# Shaping a minibinder against a YdcF family protein

How can a small protein cover a surface that is both greasy and highly charged? The target, a YdcF family protein from Myxococcota, poses this problem with a mostly helical site where leucines, alanines and aromatic rings lie among many arginines. A binder has to bury the nonpolar patches while leaving the charged groups with partners or access to water.

Target sequence: MIGLIARALEAPLVIKEPFQPLDAIVVLGAPLGPSNSLSAPLAERVHAAAELYRRGGAPLVVTTGGITRGASRAEADVLADALRAAGVPDVLVERASLTTADNARLTAELLAERDARRVWLVTQPFHGRRAARVFRAAGFEAHVWHIHDSLEYAERARAVKWLVREYAAWAKLLVRGR

Starting binder, 71 residues: MKYPYYDEEEYDSYLSSDDFDNLYAYDRDLEDLEDSKGFSSKTLFRIALIMFYLFYVNGNNPIFRKLFFEP

Modelled complex:
Amino acid sequence: MIGLIARALEAPLVIKEPFQPLDAIVVLGAPLGPSNSLSAPLAERVHAAAELYRRGGAPLVVTTGGITRGASRAEADVLADALRAAGVPDVLVERASLTTADNARLTAELLAERDARRVWLVTQPFHGRRAARVFRAAGFEAHVWHIHDSLEYAERARAVKWLVREYAAWAKLLVRGR
Amino acid sequence: MKYPYYDEEEYDSYLSSDDFDNLYAYDRDLEDLEDSKGFSSKTLFRIALIMFYLFYVNGNNPIFRKLFFEP
């Protein structure tokens, strides 16, 4: 019952796009786990971004996300360390963001000199469509790389809470512009 | 069901806590809305149903997609 509800709620939020080479892969931040550890959503994003990089998805990887929730490291720094350990050699770090809108604006500033407009976004599947809209508003041609083995698919009953929050964030975005 | 970045003990520890749900889906974009007086889980759920209906009914409409989704 609850799993079917989660499937229905998630369907309008998710973008699935075929592989193509783009200018950059942008890995969005999320809260760190205990002791600045790589949380489950961040681990999923690192795994997907490293694979996308190895397939030739883009020559450049950017991590974006600042310091939140009592952490002592920026989300983007922890992501970058994990990506480098996974074999991605050149990772640019945007470490000041506190919101999705910050992610987009500050990544655009970071990439201005590189003329990198066409980007892959790597984030949780349920967040993909909203992230893409926010990045497009910042001037990107944003594409969403789908994480097929995300915990939101294995933990559908718990995902209902996550999806409710995403829809509320959509409502806020549409009313307030952010 | 093996998760590539956590061993089974770490995974089970995360799954057993409400903090896991909050960490997995936490979004700072929503924080100021949640801090508002009168904001509740019922309010969140009602907003989500309205937004889901809007997206479900209009998801295939090209004008709606261009305005809200634009792939």

All structures and binding effects here come from computation, and none is an experimental finding. Each candidate carries substitutions in the binder and is compared with the current lead, the best design up to that point, which is initially the starting binder.

## The binder's central helices and C-terminal end

Leu23Met + Phe69Leu is predicted to bind worse than the starting binder and is set aside. In helix 2, Met23 trades leucine's contact with target Pro31 for target Ser39 and Pro41. In helix 5, Leu69 stays against target Arg129 but loses the ring's contact with Trp170, and its backbone hydrogen bond moves from target Arg136 to Arg129. Either substitution could be responsible.

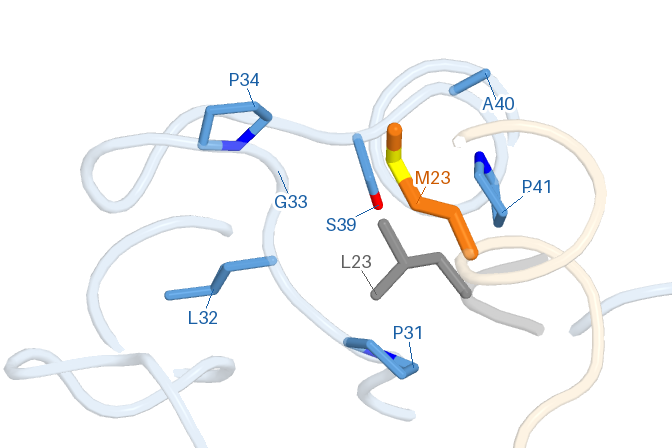
Leu23Met near target Pro31, Ser39 and Pro41, with the old side chain in gray, the new one in orange and target residues in blue. Dashes in these pictures mark polar contacts in a single prediction; a bond that most other predictions lack is treated as absent in the text.

Glu34Ile + Glu70Asp scores above the starting binder and becomes the current lead. Ile34, in helix 3, gives up a salt bridge and only grazes target Arg165. In the tail, Asp70 forms a salt bridge with target Arg136, which the longer glutamate hardly touched. The shorter acid may place its charge better, though the two effects cannot be separated.

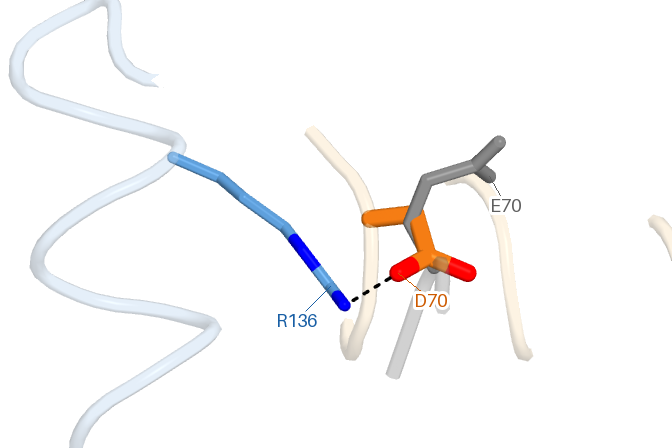
Glu70Asp beside target Arg136.

Ala25Tyr + Leu33Trp improves predicted binding, and both substitutions are kept. In helix 2, Ala25 touches only target His127, whereas tyrosine also reaches Phe126 and Trp162 and hydrogen-bonds to target Arg130 and Glu166. In helix 3, Trp33 retains leucine's contacts with target Lys172 and Arg176 and adds Ala171. Aromatic rings plausibly suit these spots because they can lie against both nonpolar groups and long basic side chains.

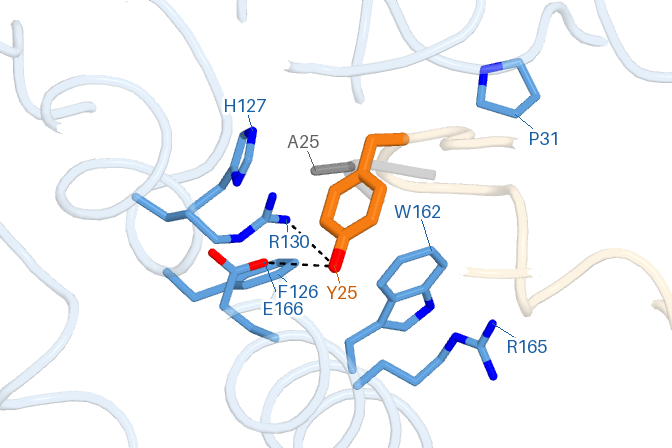
Ala25Tyr among target Phe126, His127, Arg130, Trp162 and Glu166.

Glu31Asn + Ala48Ile is predicted to bind far worse, so the current lead stays. Asn31, in helix 3, reduces a salt bridge with target Arg165 to a hydrogen bond. Ile48, in helix 4, adds target Ala168 to alanine's contacts with Val164 and Tyr167. The lost charge may be costly, or the branched side chain may crowd a tight fit between helices.

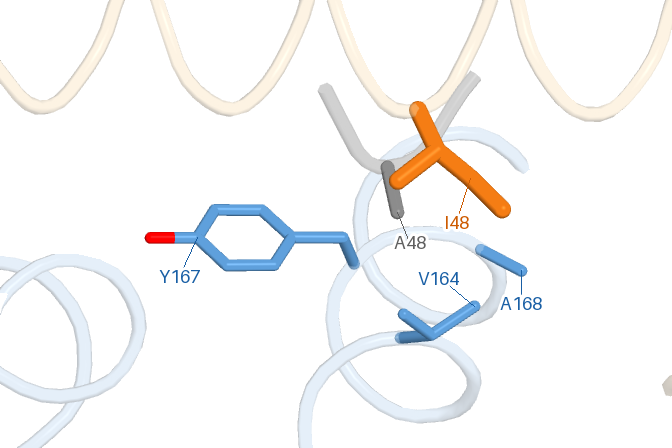
Ala48Ile against target Val164, Tyr167 and Ala168.

## Around the target's arginines and neighboring nonpolar patch

Tyr11Val + Asp21Leu leaves predicted binding essentially unchanged and is not adopted. Val11, in helix 1, keeps contact with target Leu151 but loses Ala40. In helix 2, Asp21 only brushes target Trp162 and Arg165, while leucine rests against Arg158 and makes a backbone hydrogen bond to Trp162. A small loss and a small gain may cancel.

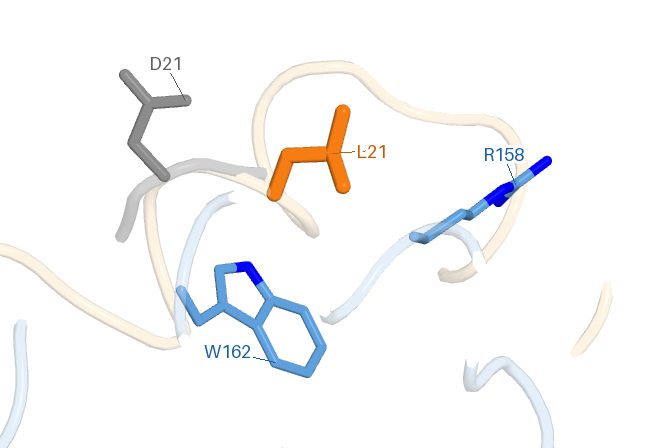
Asp21Leu near target Arg158 and Trp162, with the old binder overlaid on the new pose.

Glu31Lys + Met51Asn scores far below the current lead and is dropped. Lys31 puts a positive charge where glutamate paired with target Arg165, and it finds no stable partner. In helix 4, Met51 spans target Tyr167, Trp170, Ala171 and Leu174, but the short, polar asparagine keeps only Tyr167, hydrogen-bonding to its backbone. The binder also shifts on the target. Charge repulsion and poorer nonpolar coverage are both plausible causes.

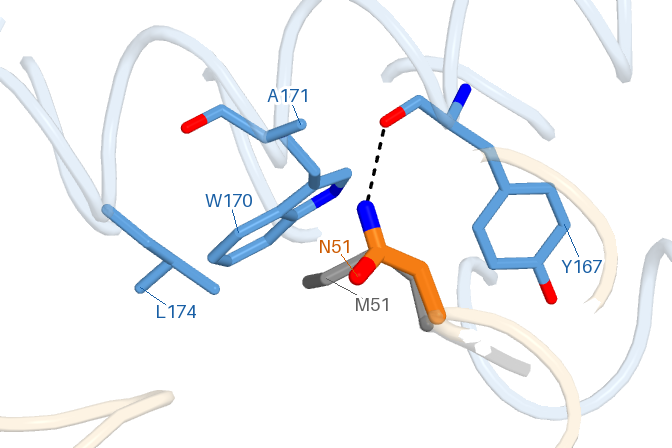
Met51Asn beside target Tyr167, Trp170, Ala171 and Leu174.

For Tyr6Ile + Leu15Lys the predicted effect is positive, making this the current lead. Both loop residues actually touch less: Ile6 nearly loses tyrosine's contact with target Ala40, and Lys15 keeps the backbone hydrogen bond to target Arg158 without leucine's packing against Glu155 and Arg158. These losses do not explain the gain. It may be indirect, since binder Tyr3 now hydrogen-bonds to target Glu44 and binder Tyr5 settles against target Ala43 and Glu44.

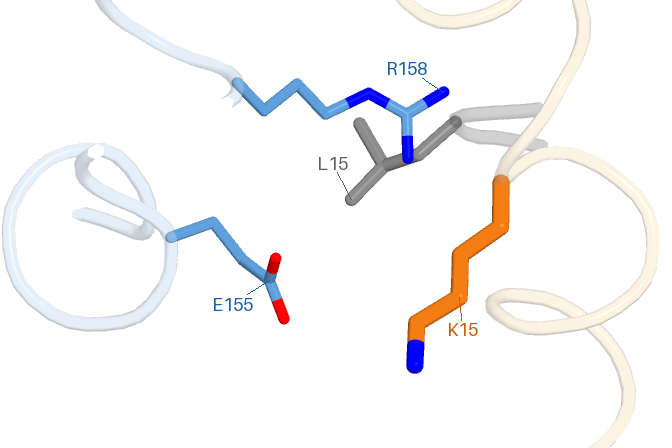
Leu15Lys near target Glu155 and Arg158, with the old binder overlaid on the new pose.

Phe45Pro + Asp70Glu is predicted to be deleterious and is discarded. Pro45 loses most of phenylalanine's contact with target Val164, and proline, lacking an amide hydrogen, may also disturb helix 4. Restoring Glu70 removes the salt bridge to target Arg136. This fits a preference for aspartate there, although the proline alone could account for the result.

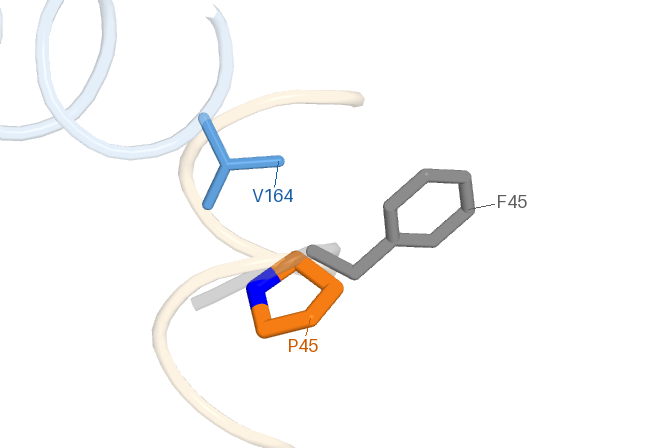
Phe45Pro beside target Val164.

Glu31Asp is predicted to bind better and is carried forward. Aspartate keeps the salt bridge to target Arg165 while giving up glutamate's packing against it. Elsewhere, binder Ser17 gains a hydrogen bond to target Arg158, and binder Tyr25 loses its bonds to target Arg130 and Glu166. Here the benefit belongs to a single substitution, perhaps because a shorter, less flexible acid holds the same charge pair at lower cost.

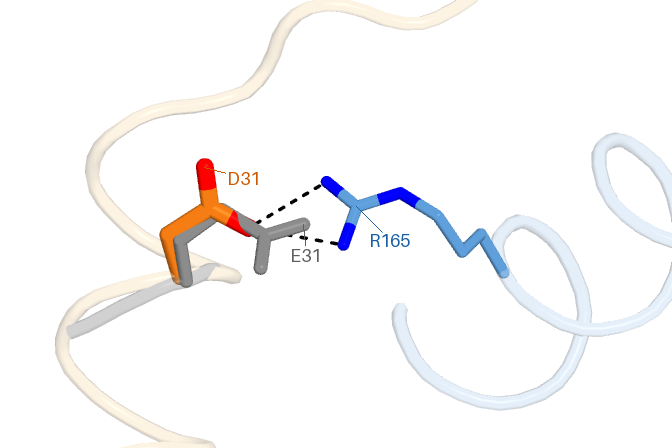
Glu31Asp beside target Arg165.

## The binder's loops and nonpolar contacts

Leu23Met + Pro71Ala reduces predicted binding and is not kept. In the current lead, Leu23 touches target Pro31, Ser39 and Pro41, and methionine lets go of Pro31. At the C terminus, Ala71 preserves proline's contacts with target Arg133 and Ala137. The lost contact or a more flexible tail could explain the decline.

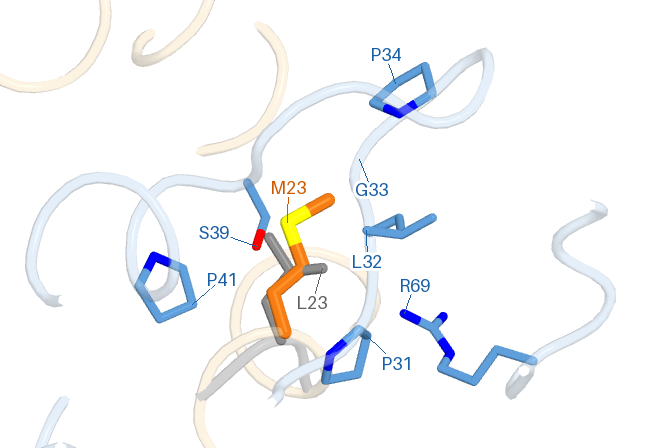
Leu23Met near target Pro31, Ser39 and Pro41.

Tyr3Asn + Met51Thr scores below the current lead, which stands. In the N-terminal loop, Tyr3 lies against target Ala40, Glu44, Ser150 and Leu151 and hydrogen-bonds to Glu44. Asparagine abandons all of these for target Ala43 and His47. Thr51 touches only target Tyr167, leaving the rest of methionine's patch. Both substitutions shrink a well-connected side chain, so either might contribute.

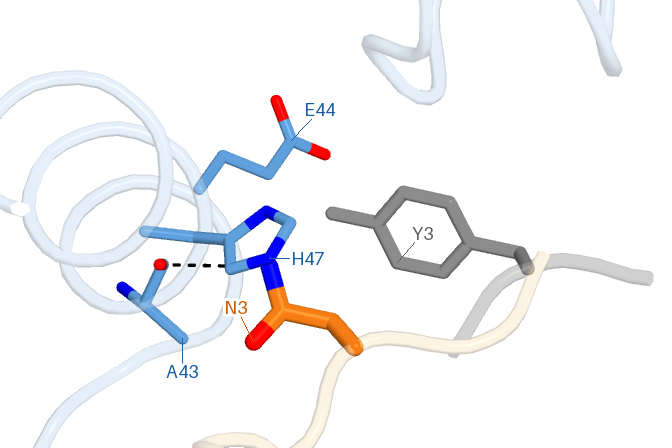
Tyr3Asn near target Ala43, Glu44 and His47, with the old binder overlaid on the new pose.

Tyr3Asn + Asn22Asp also has a negative predicted effect and is set aside. Asp22, in helix 2, adds a salt bridge to an existing contact with target Arg69. Asn3 again moves to target Ala43 and His47, and binder Tyr5 loses its hydrogen bonds to target His47 and Asp149, as it did in the previous candidate. The repeated pattern suggests that Tyr3 positions the whole loop.

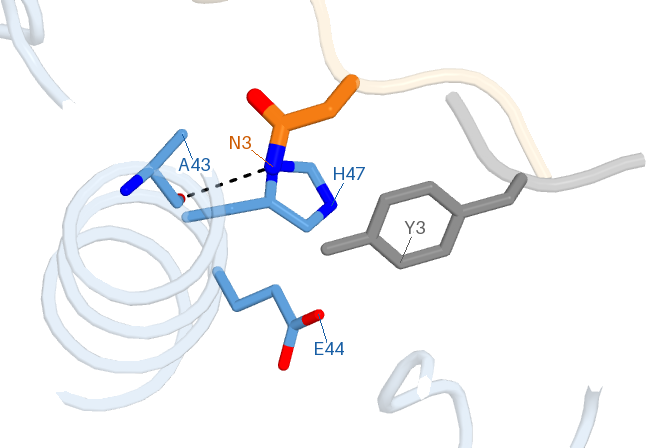
Tyr3Asn beside target Ala43, Glu44 and His47, with the old binder superimposed on the new pose.

Leu23Met + Met51Thr is predicted to be neutral, and the current lead is retained. Met23 keeps all of leucine's partners this time. Thr51 again loses target Trp170, Ala171 and Leu174, so covering them from this position appears dispensable here. A new salt bridge between binder Asp27 and target Arg130 may compensate.

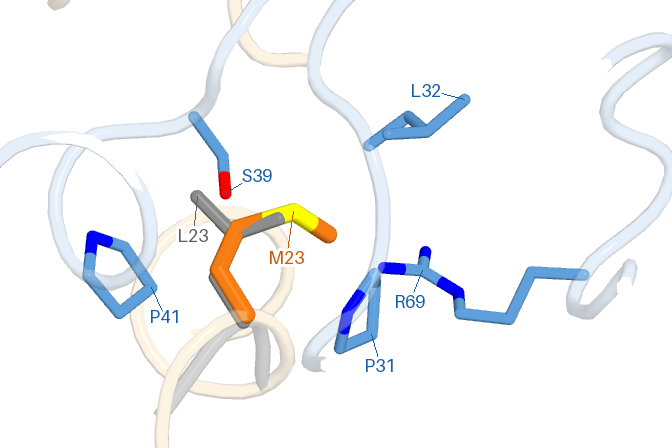
Leu23Met among target Pro31, Ser39 and Pro41.

Tyr14Gln + Leu23Met is predicted to bind worse and is dropped. In the loop before helix 2, Tyr14 rests on target Pro34. Glutamine instead touches target Ser39 and hydrogen-bonds to the backbone of Leu38 and Ala40, while Met23 loses target Pro31. Hydrogen bonds that merely replace those to water may not repay the loss of packing against prolines.

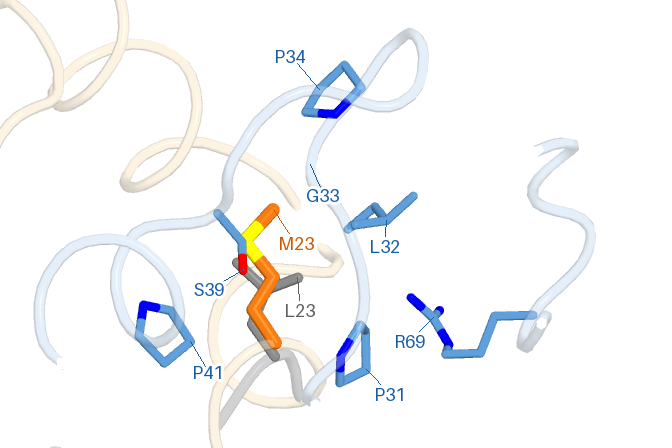
Leu23Met near target Pro31, Pro34, Ser39 and Pro41.

With Tyr14Gln + Met51Thr, predicted binding is reduced, and neither substitution is kept. Gln14 again leaves target Pro34 for Ser39 and the Ala40 backbone, and Thr51 holds only target Tyr167. Binder Tyr3 also loses its hold on target Glu44. Since Met51Thr was tolerated in another pairing, suspicion falls mainly on Tyr14Gln.

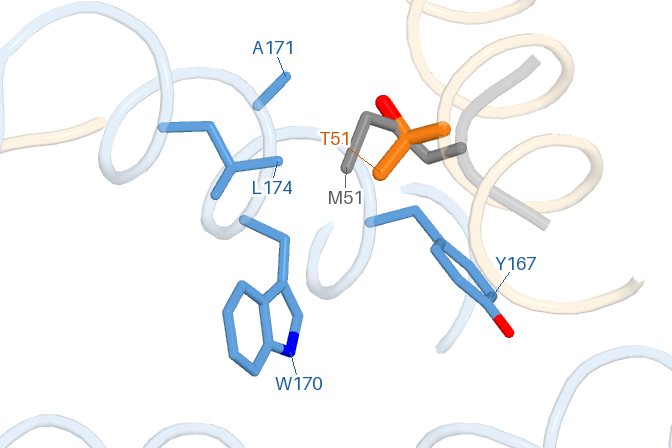
Met51Thr beside target Tyr167, Trp170, Ala171 and Leu174.

Leu23Met alone scores level with the current lead and is not adopted. Methionine, similar to leucine in size and nonpolar character, contacts the same target Pro31, Ser39 and Pro41. This suggests that the earlier declines involving Met23 arose from the accompanying substitutions or from the combinations.

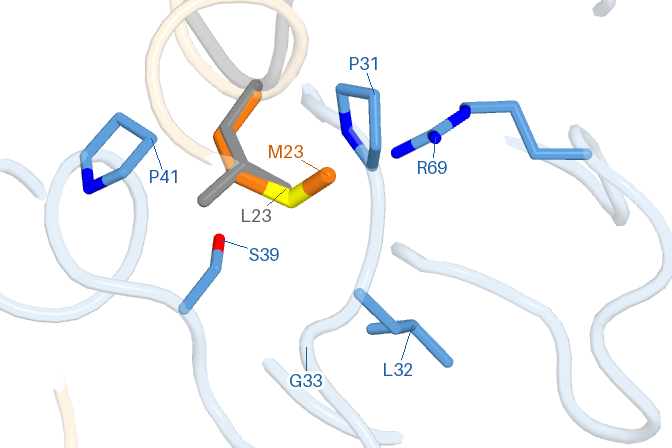
Leu23Met against target Pro31, Ser39 and Pro41.

Tyr14Gln + Phe69Leu is predicted to bind far worse and is discarded. Gln14 once more exchanges target Pro34 for Ser39 and backbone hydrogen bonds, and binder Tyr3 loses target Glu44. Leu69 still touches target Arg129 and Trp170 but lacks the backbone hydrogen bond to Arg136, which the earlier Phe69Leu candidate also lost. Loosening both ends of the binder together may explain the size of the drop.

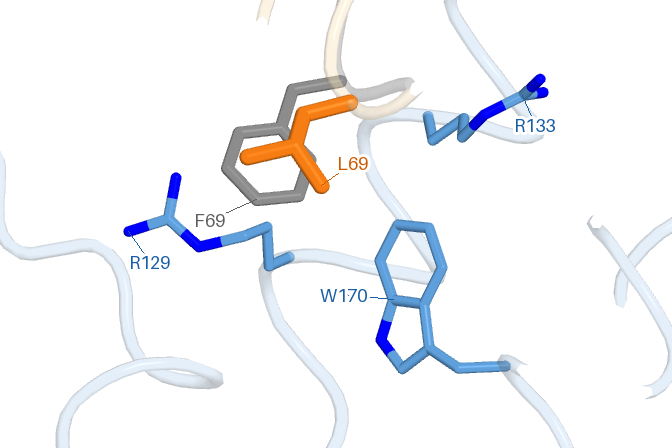
Phe69Leu near target Arg129, Arg133 and Trp170.

## The whole interface

The best design is the lead established by Glu31Asp, carrying Tyr6Ile + Leu15Lys + Ala25Tyr + Glu31Asp + Leu33Trp + Glu34Ile + Glu70Asp. It is predicted to bind far better than the starting binder, and its interface is modelled with confidence.

Final sequence: MKYPYIDEEEYDSYKSSDDFDNLYYYDRDLDDWIDSKGFSSKTLFRIALIMFYLFYVNGNNPIFRKLFFDP

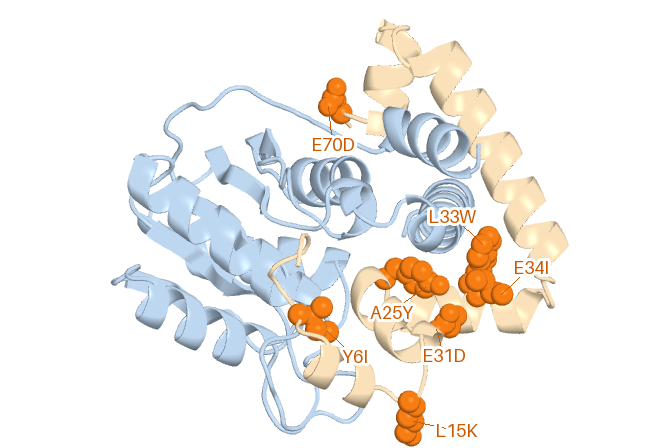
The final complex, with the target in pale blue, the binder in pale orange and side chains that differ from the start as orange spheres.

The predictions favor short acids facing the target's arginines: binder Asp31 at Arg165 and, less directly supported, binder Asp70 at Arg136. They also favor aromatic rings at binder positions 3, 14, 25, 33 and 69, although all were tested in pairs. Tyr3 meets target Glu44 and Leu151, Tyr14 covers target Pro34, Tyr25 and Trp33 lie along the target stretch from Lys161 to Arg176, and Phe69 rests against target Arg129 and Trp170.

Binder Ala48, Met51, Phe52 and Phe55 cover the nonpolar patch around target Tyr167, while binder Phe20 and Tyr24 meet target Leu151. The phenylalanines and tyrosine in these groups were never varied, so their importance is inferred from contacts. Position 23 accepts leucine or methionine, and position 51 tolerates threonine in one pairing without any gain.

On the same paired evidence, the predictions argue against removing or reversing the charge at binder position 31, adding bulk at 48, placing proline in helix 4, or trading the rings at 3, 14 and 69 for smaller side chains.